Student: What is the target, and where does the binder sit?

Tutor: It is a bacterial SRPBCC family protein. The site spans a helix, the neighboring strands and several loops.

Student: Here is the target sequence: MASIQKELIIEVDAGRVWSVLRDVAHVDRLFAGVLTGARLDGDVRTVTFANGLVVRERIIGIDDARQRVVYSVLDQPFQHHSASMHVLPEEGERCRFIWISDFLPNSLVEMVSPLVEDGARVMKQNLESGRTPPP

And the starting design, a 72-residue minibinder: SLEEELERLERQARILASMIRFVRRMMKIYGKRAEDEDDREIYEWAKEQFKEMLERLREVLAKIREVKAAMQ

In silico complex, binder last:
Amino acid sequence: MASIQKELIIEVDAGRVWSVLRDVAHVDRLFAGVLTGARLDGDVRTVTFANGLVVRERIIGIDDARQRVVYSVLDQPFQHHSASMHVLPEEGERCRFIWISDFLPNSLVEMVSPLVEDGARVMKQNLESGRTPPP
Amino acid sequence: SLEEELERLERQARILASMIRFVRRMMKIYGKRAEDEDDREIYEWAKEQFKEMLERLREVLAKIREVKAAMQ
Repeated sequence: MASIQKELIIEVDAGRVWSVLRDVAHVDRLFAGVLTGARLDGDVRTVTFANGLVVRERIIGIDDARQRVVYSVLDQPFQHHSASMHVLPEEGERCRFIWISDFLPNSLVEMVSPLVEDGARVMKQNLESGRTPPP
Repeated sequence: SLEEELERLERQARILASMIRFVRRMMKIYGKRAEDEDDREIYEWAKEQFKEMLERLREVLAKIREVKAAMQ
């Protein structure tokens, strides 16, 4: 099983980051520049990437106590996928963002890794610039 | 209006072109390692996506030609 863990410091307090992150239907605002659309129907979120790729994700859980969201990509070419985004408080107006993706087949790491890297970079920029949408 | 329809179609064509480029990159990466069953399955998925997107692009381009002709 391939596992990617991306961890970064965001210069925004954890509560504010979580308020944006937990609004799963508007994930395209959080990842503006990488995503161009998102729609939630029941527990299945459909996201559209800037390159036109459309992906369906099941929202597995939103844990406000832990400030953690778990989702699973439903579409090929994944045989299995589970991912989580987790926000931990840091001193000052900062937080630690932890994004874990676990998937099969292992060789998909070539496709997924650059997407996670770009996504993390863009998300951090959006949050720190104040361009996040209202809740 | 015909102008609004043309703009919509041209946006669709640009999105399809971008998606085609992404899928071609995936075909390159996974096609070189086709002896691995998982890589072969990913390649075949990407190849099917590529074929579908090319057909859709042809359809959109044909509609663009029709709309442009109607605007004259």

How should I read the results?

Tutor: All structures and outcomes here are computed, not measured, so real binding may differ. Each mutant is compared with the parent sequence, the best design so far.

Student: Take tyrosine in place of Ile15, on the binder's first helix, which only grazes the target's Asn51 and Gly52.

Tutor: This mutant is expected to be a stronger binder and becomes the parent sequence. Tyr15 rests against the target's Ala50 and Asn51, probably because its ring covers more of that loop than isoleucine can.

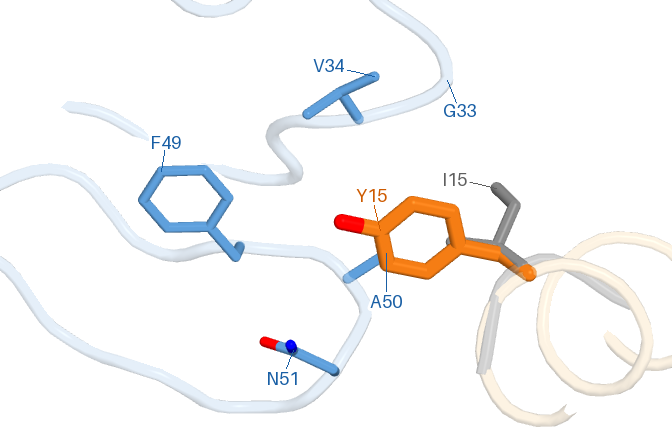
Tyrosine (orange) in place of Ile15 (gray), with target residues in blue, including Val34, Ala50 and Asn51. Dashes in these pictures mark polar contacts in a single prediction; the description keeps to bonds found in a majority of the models.

Student: What about threonine in place of Leu16 and glutamine in place of Met19? Leu16 lies against the target's Asn51, while Met19 brushes Asn51 and Leu115.

Tutor: Computed binding goes up, and both edits carry forward. Their contacts stay much the same, though the binder's Trp45 gains a hydrogen bond to the backbone of the target's Gln76. Polar side chains may suit the surroundings of Asn51, but neither edit can be credited alone.

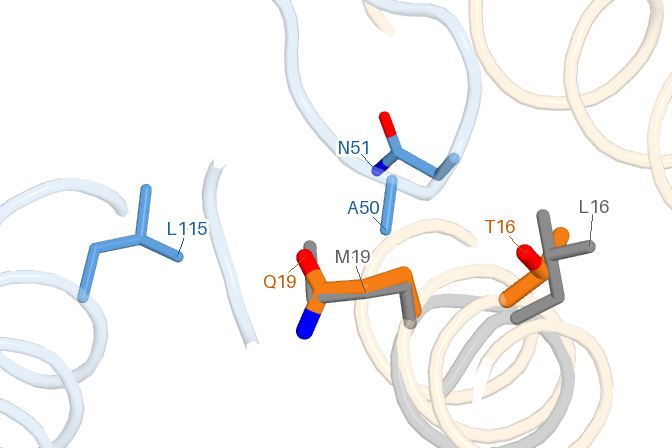
Threonine in place of Leu16 and glutamine in place of Met19, near the target's Ala50, Asn51 and Leu115.

Student: On the second helix, Asp38 hydrogen-bonds to the target's Gln79 and touches Pro105. Suppose we put histidine in place of Asp38?

Tutor: That is expected to reduce affinity sharply, and no reliable placement emerges. A bulkier, mostly neutral ring probably cannot reproduce the carboxylate's bond to Gln79.

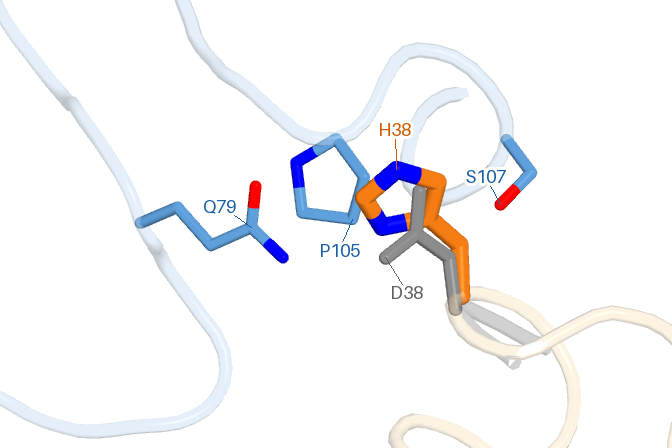
Histidine in place of Asp38, laid onto the parent's pose beside the target's Gln79, Pro105 and Ser107.

Student: And leucine in place of Gln19, which lightly touches the target's Asn51 and Leu115?

Tutor: The calculation strongly disfavors it. Leu19 meets the target's Asn51 and Leu53 and forms a backbone hydrogen bond with Asn51. However, the binder's Gln12 loses its bond to the target's Ala50 backbone, and Tyr15 leaves Val34 and Ala50. The new packing seems to cost the helix its hold on that loop.

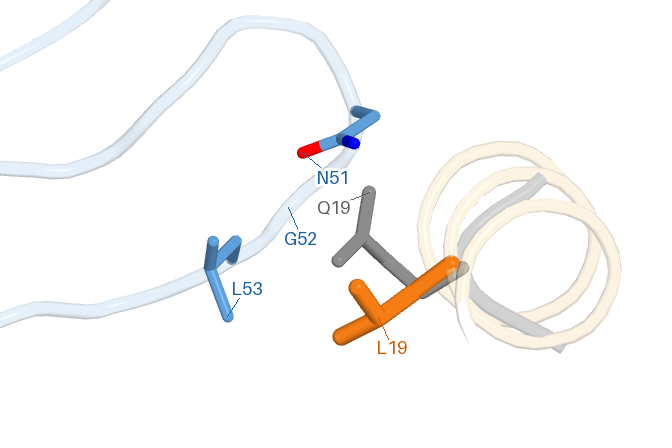
Leucine in place of Gln19, with the target's Asn51, Gly52 and Leu53.

Student: Consider phenylalanine in place of Tyr15, isoleucine in place of Thr16, valine in place of Ile42 and aspartate in place of Met53. Tyr15 covers the target's Val34, Ala50 and Asn51, Thr16 and Met53 touch Asn51, and Ile42 meets Leu108.

Tutor: Computed binding goes down steeply, and the binding position is uncertain. A lost hydroxyl, a shorter hydrophobic side chain or a new charge by the loop could each contribute, but this mutant cannot separate them.

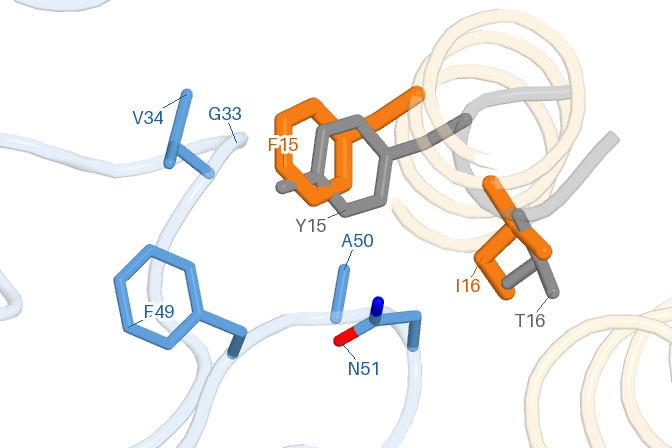
Phenylalanine in place of Tyr15 and isoleucine in place of Thr16, near the target's Val34, Ala50 and Asn51.

Student: The binder's Phe22 sits on the target's Met111, Pro114 and Leu115. How does methionine in place of Phe22 fare?

Tutor: It is expected to be a much weaker binder, with no dependable pose. This hydrophobic patch on the target's helix likely needs a broad, rigid ring, which a flexible chain imitates poorly.

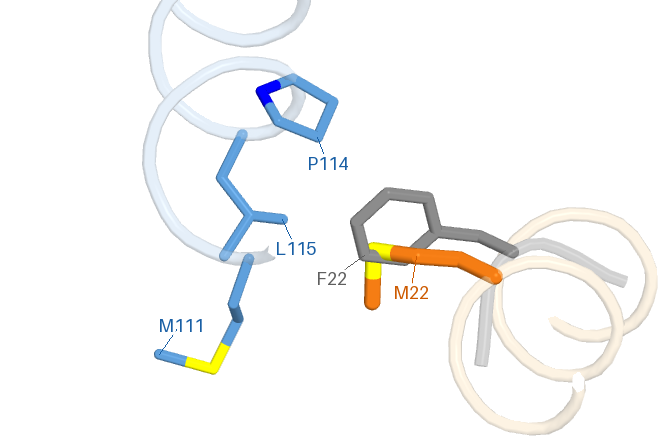
Methionine in place of Phe22, facing the target's Met111, Pro114 and Leu115.

Student: What of glutamate in place of Gln12, threonine in place of Tyr15, tyrosine in place of Asp38 and leucine in place of Ile42? On the target, Gln12 bonds to the Ala50 backbone, Tyr15 covers Val34, Ala50 and Asn51, Asp38 holds Gln79 and Pro105, and Ile42 touches Leu108.

Tutor: This mutant is far inferior by the score and cannot be placed with confidence. Both ends of the interface change, so the cause is unresolved, although histidine has already suggested that Asp38 is hard to replace.

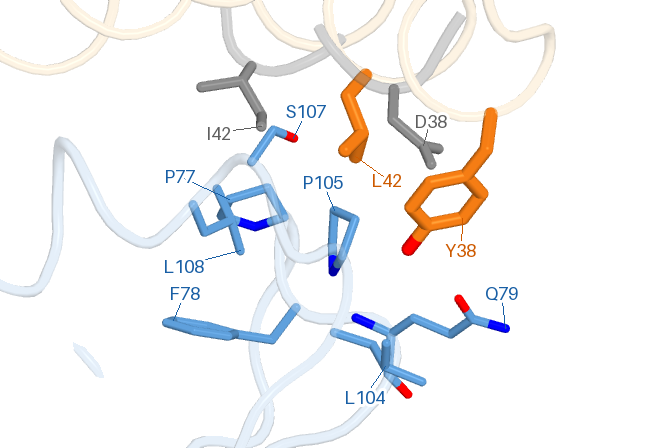
Tyrosine in place of Asp38 and leucine in place of Ile42, near the target's Gln79, Pro105 and Leu108.

Student: How about methionine in place of Arg56, which leans on the target's Asn51 from the second helix?

Tutor: The calculation favors it, so Met56 joins the parent sequence. It also leans on Asn51, so the contacts don't explain the gain. Perhaps an uncharged chain is easier to bury there.

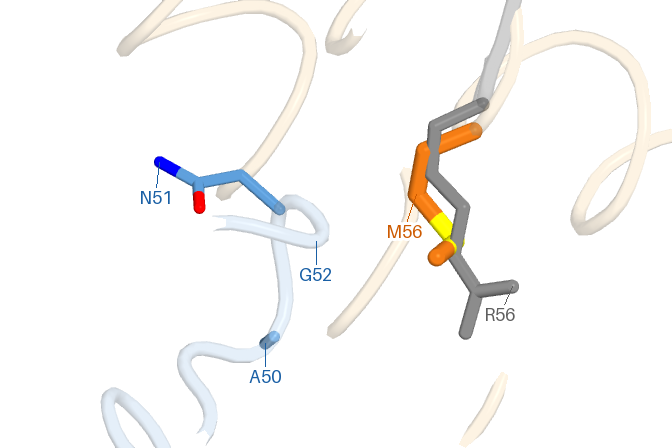
Methionine in place of Arg56, beside the target's Ala50, Asn51 and Gly52.

Student: Take tyrosine in place of Arg11, alanine in place of Gln12, isoleucine in place of Phe22 and tyrosine in place of Met53. Arg11 has no lasting target contact. Gln12 holds the target's Ala50, Phe22 covers Met111, Pro114 and Leu115, and Met53 touches Asn51.

Tutor: Together they are expected to reduce affinity greatly, and no trustworthy pose results. Losing the Phe22 ring is a plausible cause, given the methionine result, but the other edits may contribute.

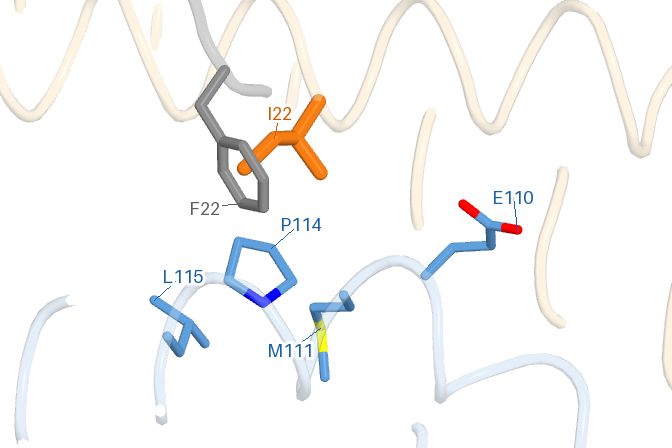
Isoleucine in place of Phe22, with the target's Glu110, Met111, Pro114 and Leu115.

Student: And just lysine in place of Arg11, which has no steady partner on the target?

Tutor: Computed binding stays about level, and the parent sequence stands. Lysine keeps the charge and likewise finds no partner, so little changes.

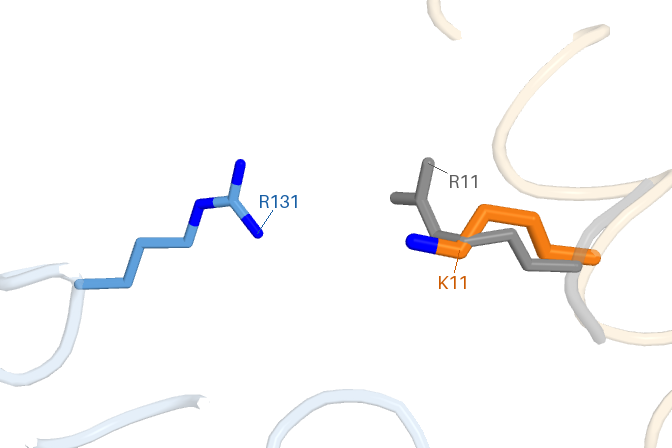
Lysine in place of Arg11, with the target's Arg131.

Student: The binder's Glu52 also lacks a steady contact. What does leucine in place of Glu52 do?

Tutor: It is neither superior nor inferior by the score, and is not kept. Leu52 skims the target's Asn51, and the binder's Gln49 now meets the target's Leu53, apparently too little to matter.

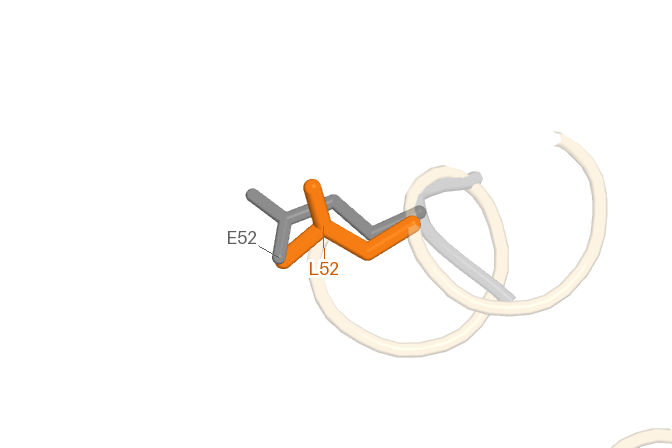
Leucine in place of Glu52, with no target residue close enough to be drawn.

Student: What about serine in place of Gln19, with its light touch on the target's Asn51 and Leu115?

Tutor: Predicted affinity is essentially unchanged, so glutamine stays. Ser19 touches Asn51 and hydrogen-bonds to it, suggesting that a small polar group fits without adding much.

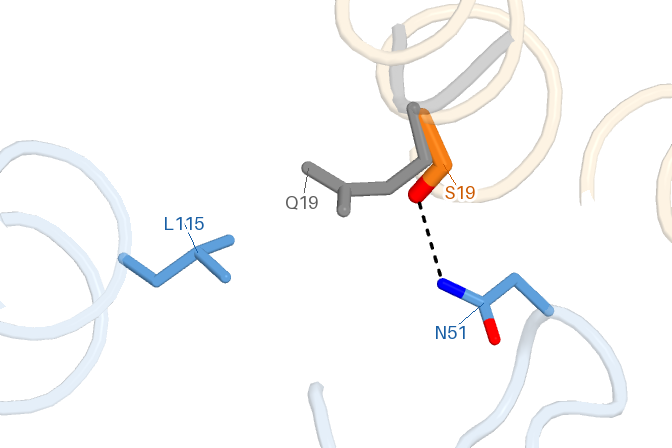
Serine in place of Gln19, near the target's Asn51 and Leu115.

Student: And phenylalanine in place of Gln19, at that same light contact?

Tutor: Computed binding goes down a long way. Phe19 lies against the target's Asn51 and Leu53, while the binder's Gln12 lets go of Ala50 and Tyr15 of Val34. As with leucine, hydrophobic bulk here appears to unseat the neighboring contacts.

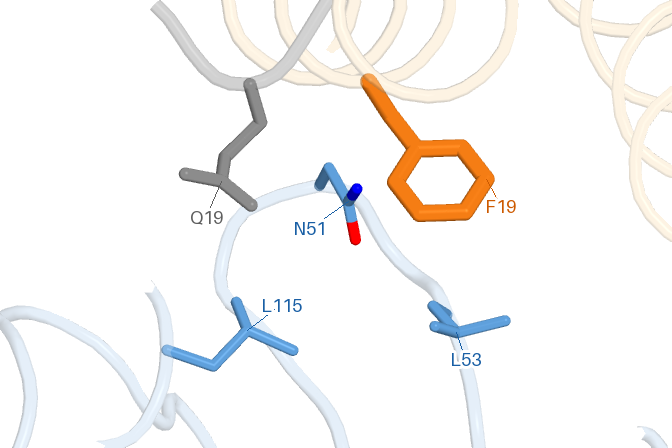
Phenylalanine in place of Gln19, with the target's Asn51, Leu53 and Leu115.

Student: The binder's Asp39 hydrogen-bonds to the target's Ser107. Suppose we put asparagine in place of Asp39?

Tutor: The calculation has no real preference, and the parent sequence is retained. Asn39 makes the same bond, so hydrogen bonding probably matters more here than charge.

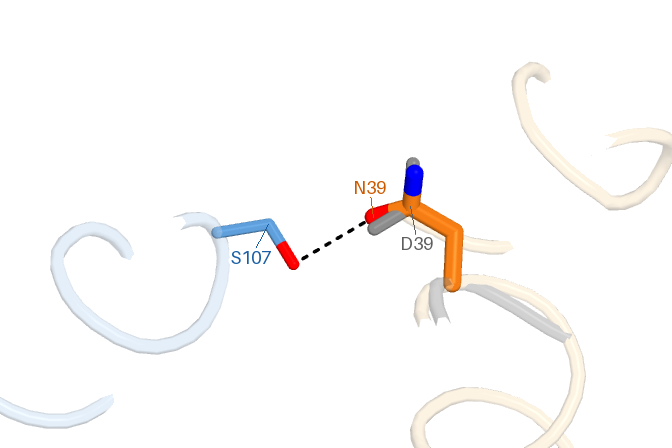
Asparagine in place of Asp39, beside the target's Ser107.

Student: What about asparagine in place of Gln19, together with leucine in place of Glu52? Gln19 grazes the target's Asn51 and Leu115, and Glu52 has no regular contact.

Tutor: This mutant is expected to be a far weaker binder. Asn19 hydrogen-bonds to the target's Asn51, and Leu52 finds no steady partner. The binder's Gln12, Tyr15 and Tyr30 lose their packing on the target's Ala50, Val34 and Met111, respectively. Leucine alone is neutral, which points to asparagine or the combination. Polarity at position 19 seems insufficient without the right geometry.

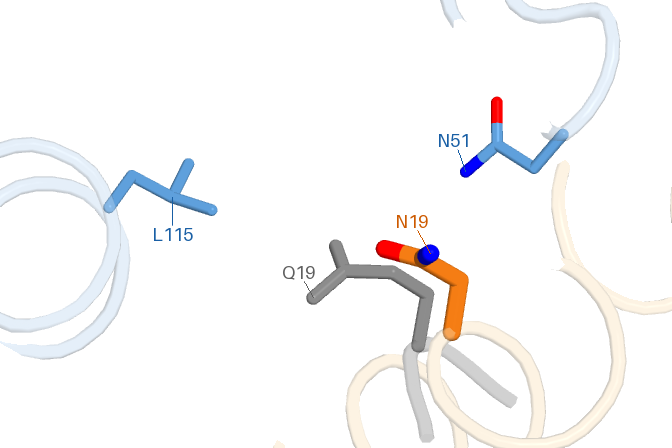
Asparagine in place of Gln19, near the target's Asn51 and Leu115.

Student: Consider methionine in place of Tyr15, glutamine in place of Thr16, serine in place of Asp38 and lysine in place of Met53. Tyr15, Thr16 and Met53 all touch the target's Asn51, Tyr15 also reaches Val34 and Ala50, and Asp38 holds Gln79 and Pro105.

Tutor: The set is heavily disfavored by the calculation. Met15 moves to the target's Gly52, Gln16 and Lys53 make no stable contact, and Ser38 keeps Pro105 but loses Gln79. The binder's Gln19 gains hydrogen bonds to the target's Asn51 and Gly52 backbone, yet Gln12 leaves Ala50 and Phe22 leaves Pro114. The losses probably outweigh the gains, though no single edit can be blamed.

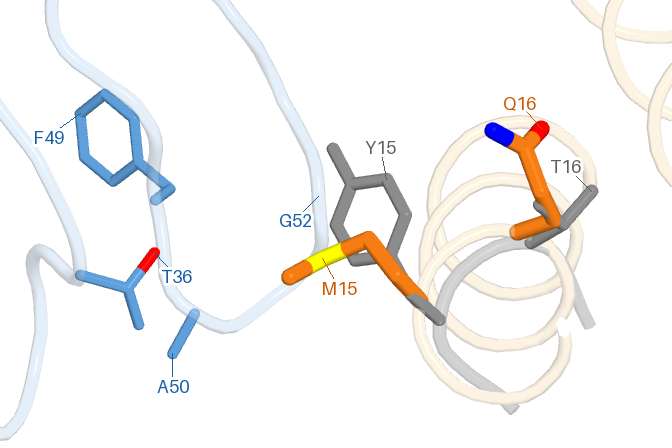
Methionine in place of Tyr15 and glutamine in place of Thr16, with the target's Thr36, Phe49, Ala50 and Gly52.

Student: How does leucine in place of Met53 fare alone, given that methionine touches the target's Asn51?

Tutor: It is expected to reduce affinity substantially. The leucine makes no steady contact, and the binder shifts. Its Gln19 and Ile42 pick up the target's Gly52 and Pro105, but Gln12 and Tyr15 lose Ala50 and Val34. Methionine's long, unbranched, nonpolar chain may help keep the loop seated.

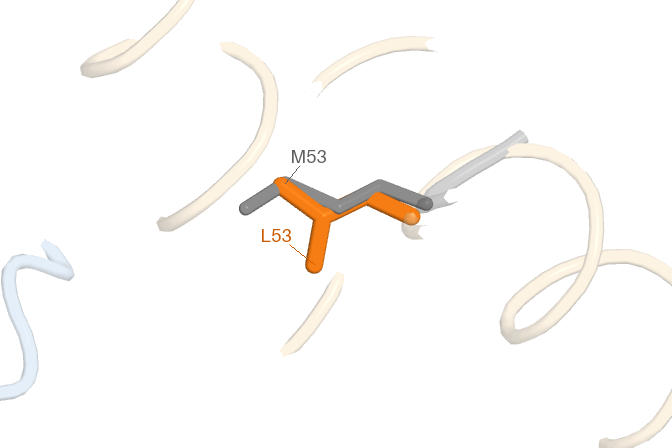
Leucine in place of the binder's Met53, with no target residue close enough to be drawn.

Student: Take alanine in place of each of Arg11, Lys32 and Gln49, plus isoleucine in place of Glu52. Only Gln49 touches the target regularly, and just faintly, at Leu53.

Tutor: These edits are expected to enhance affinity, and all carry forward. Ile52 settles on the target's Gly52 and Leu53, Ala49 still grazes Leu53, and the other alanines make no steady contact. The binder's Trp45 also reaches Leu53, while Thr16 and Gln19 gain hydrogen bonds to the target's Ala50 backbone and Asn51. Better hydrophobic cover around Leu53 is a plausible reason, but no edit is isolated.

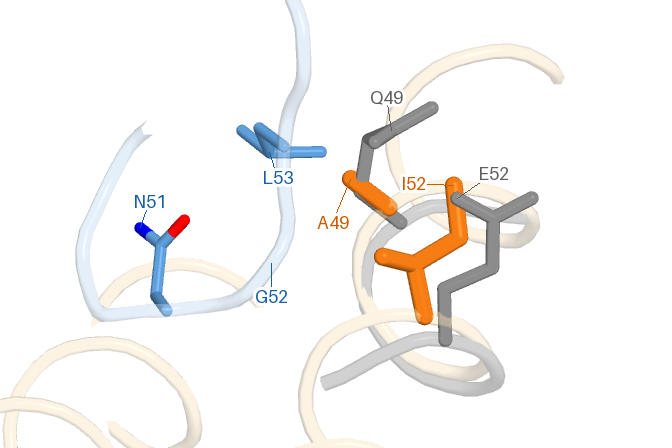
Isoleucine in place of Glu52 and alanine in place of Gln49, near the target's Asn51, Gly52 and Leu53.

Student: Which design is best overall?

Tutor: That last mutant, which is far superior to the start by the score and has a confidently predicted interface. Its sequence is: SLEEELERLEAQARYTASQIRFVRRMMKIYGARAEDEDDREIYEWAKEAFKIMLEMLREVLAKIREVKAAMQ

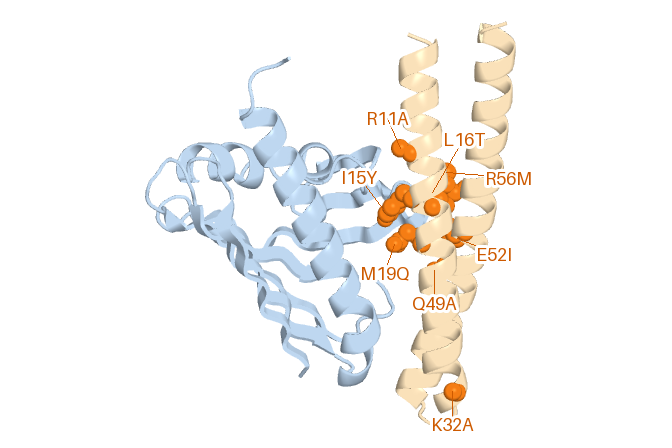
The final complex, with the target pale blue, the binder pale orange and side chains that differ from the start as orange spheres.

Student: So what does this target want from a binder?

Tutor: The predictions favor enclosing the target's Ala50 and Asn51 loop with both helices. The first supplies the Tyr15 ring and hydrogen bonds from Gln12, Thr16 and Gln19, where serine is also tolerated. The second supplies nonpolar Ile52, Met53 and Met56, with Trp45 spanning the target's Leu53, Gln76, Pro77 and Met111.

Along the target's helix, they favor aromatic Phe22 on Met111, Pro114 and Leu115. The binder's Met26, Tyr30 and Ile42 add packing there, and Arg33 pairs with the target's Glu110, though none of these is varied alone. Nearby, they favor Asp38 for the target's Gln79, and aspartate or asparagine at binder position 39 for Ser107.

They disfavor leucine, phenylalanine and probably asparagine at binder position 19, losing the ring at 22, histidine at 38 and leucine at 53. Added contacts repeatedly fail to raise predicted binding when Gln12 and Tyr15 lose their hold on the target's Ala50 and Val34.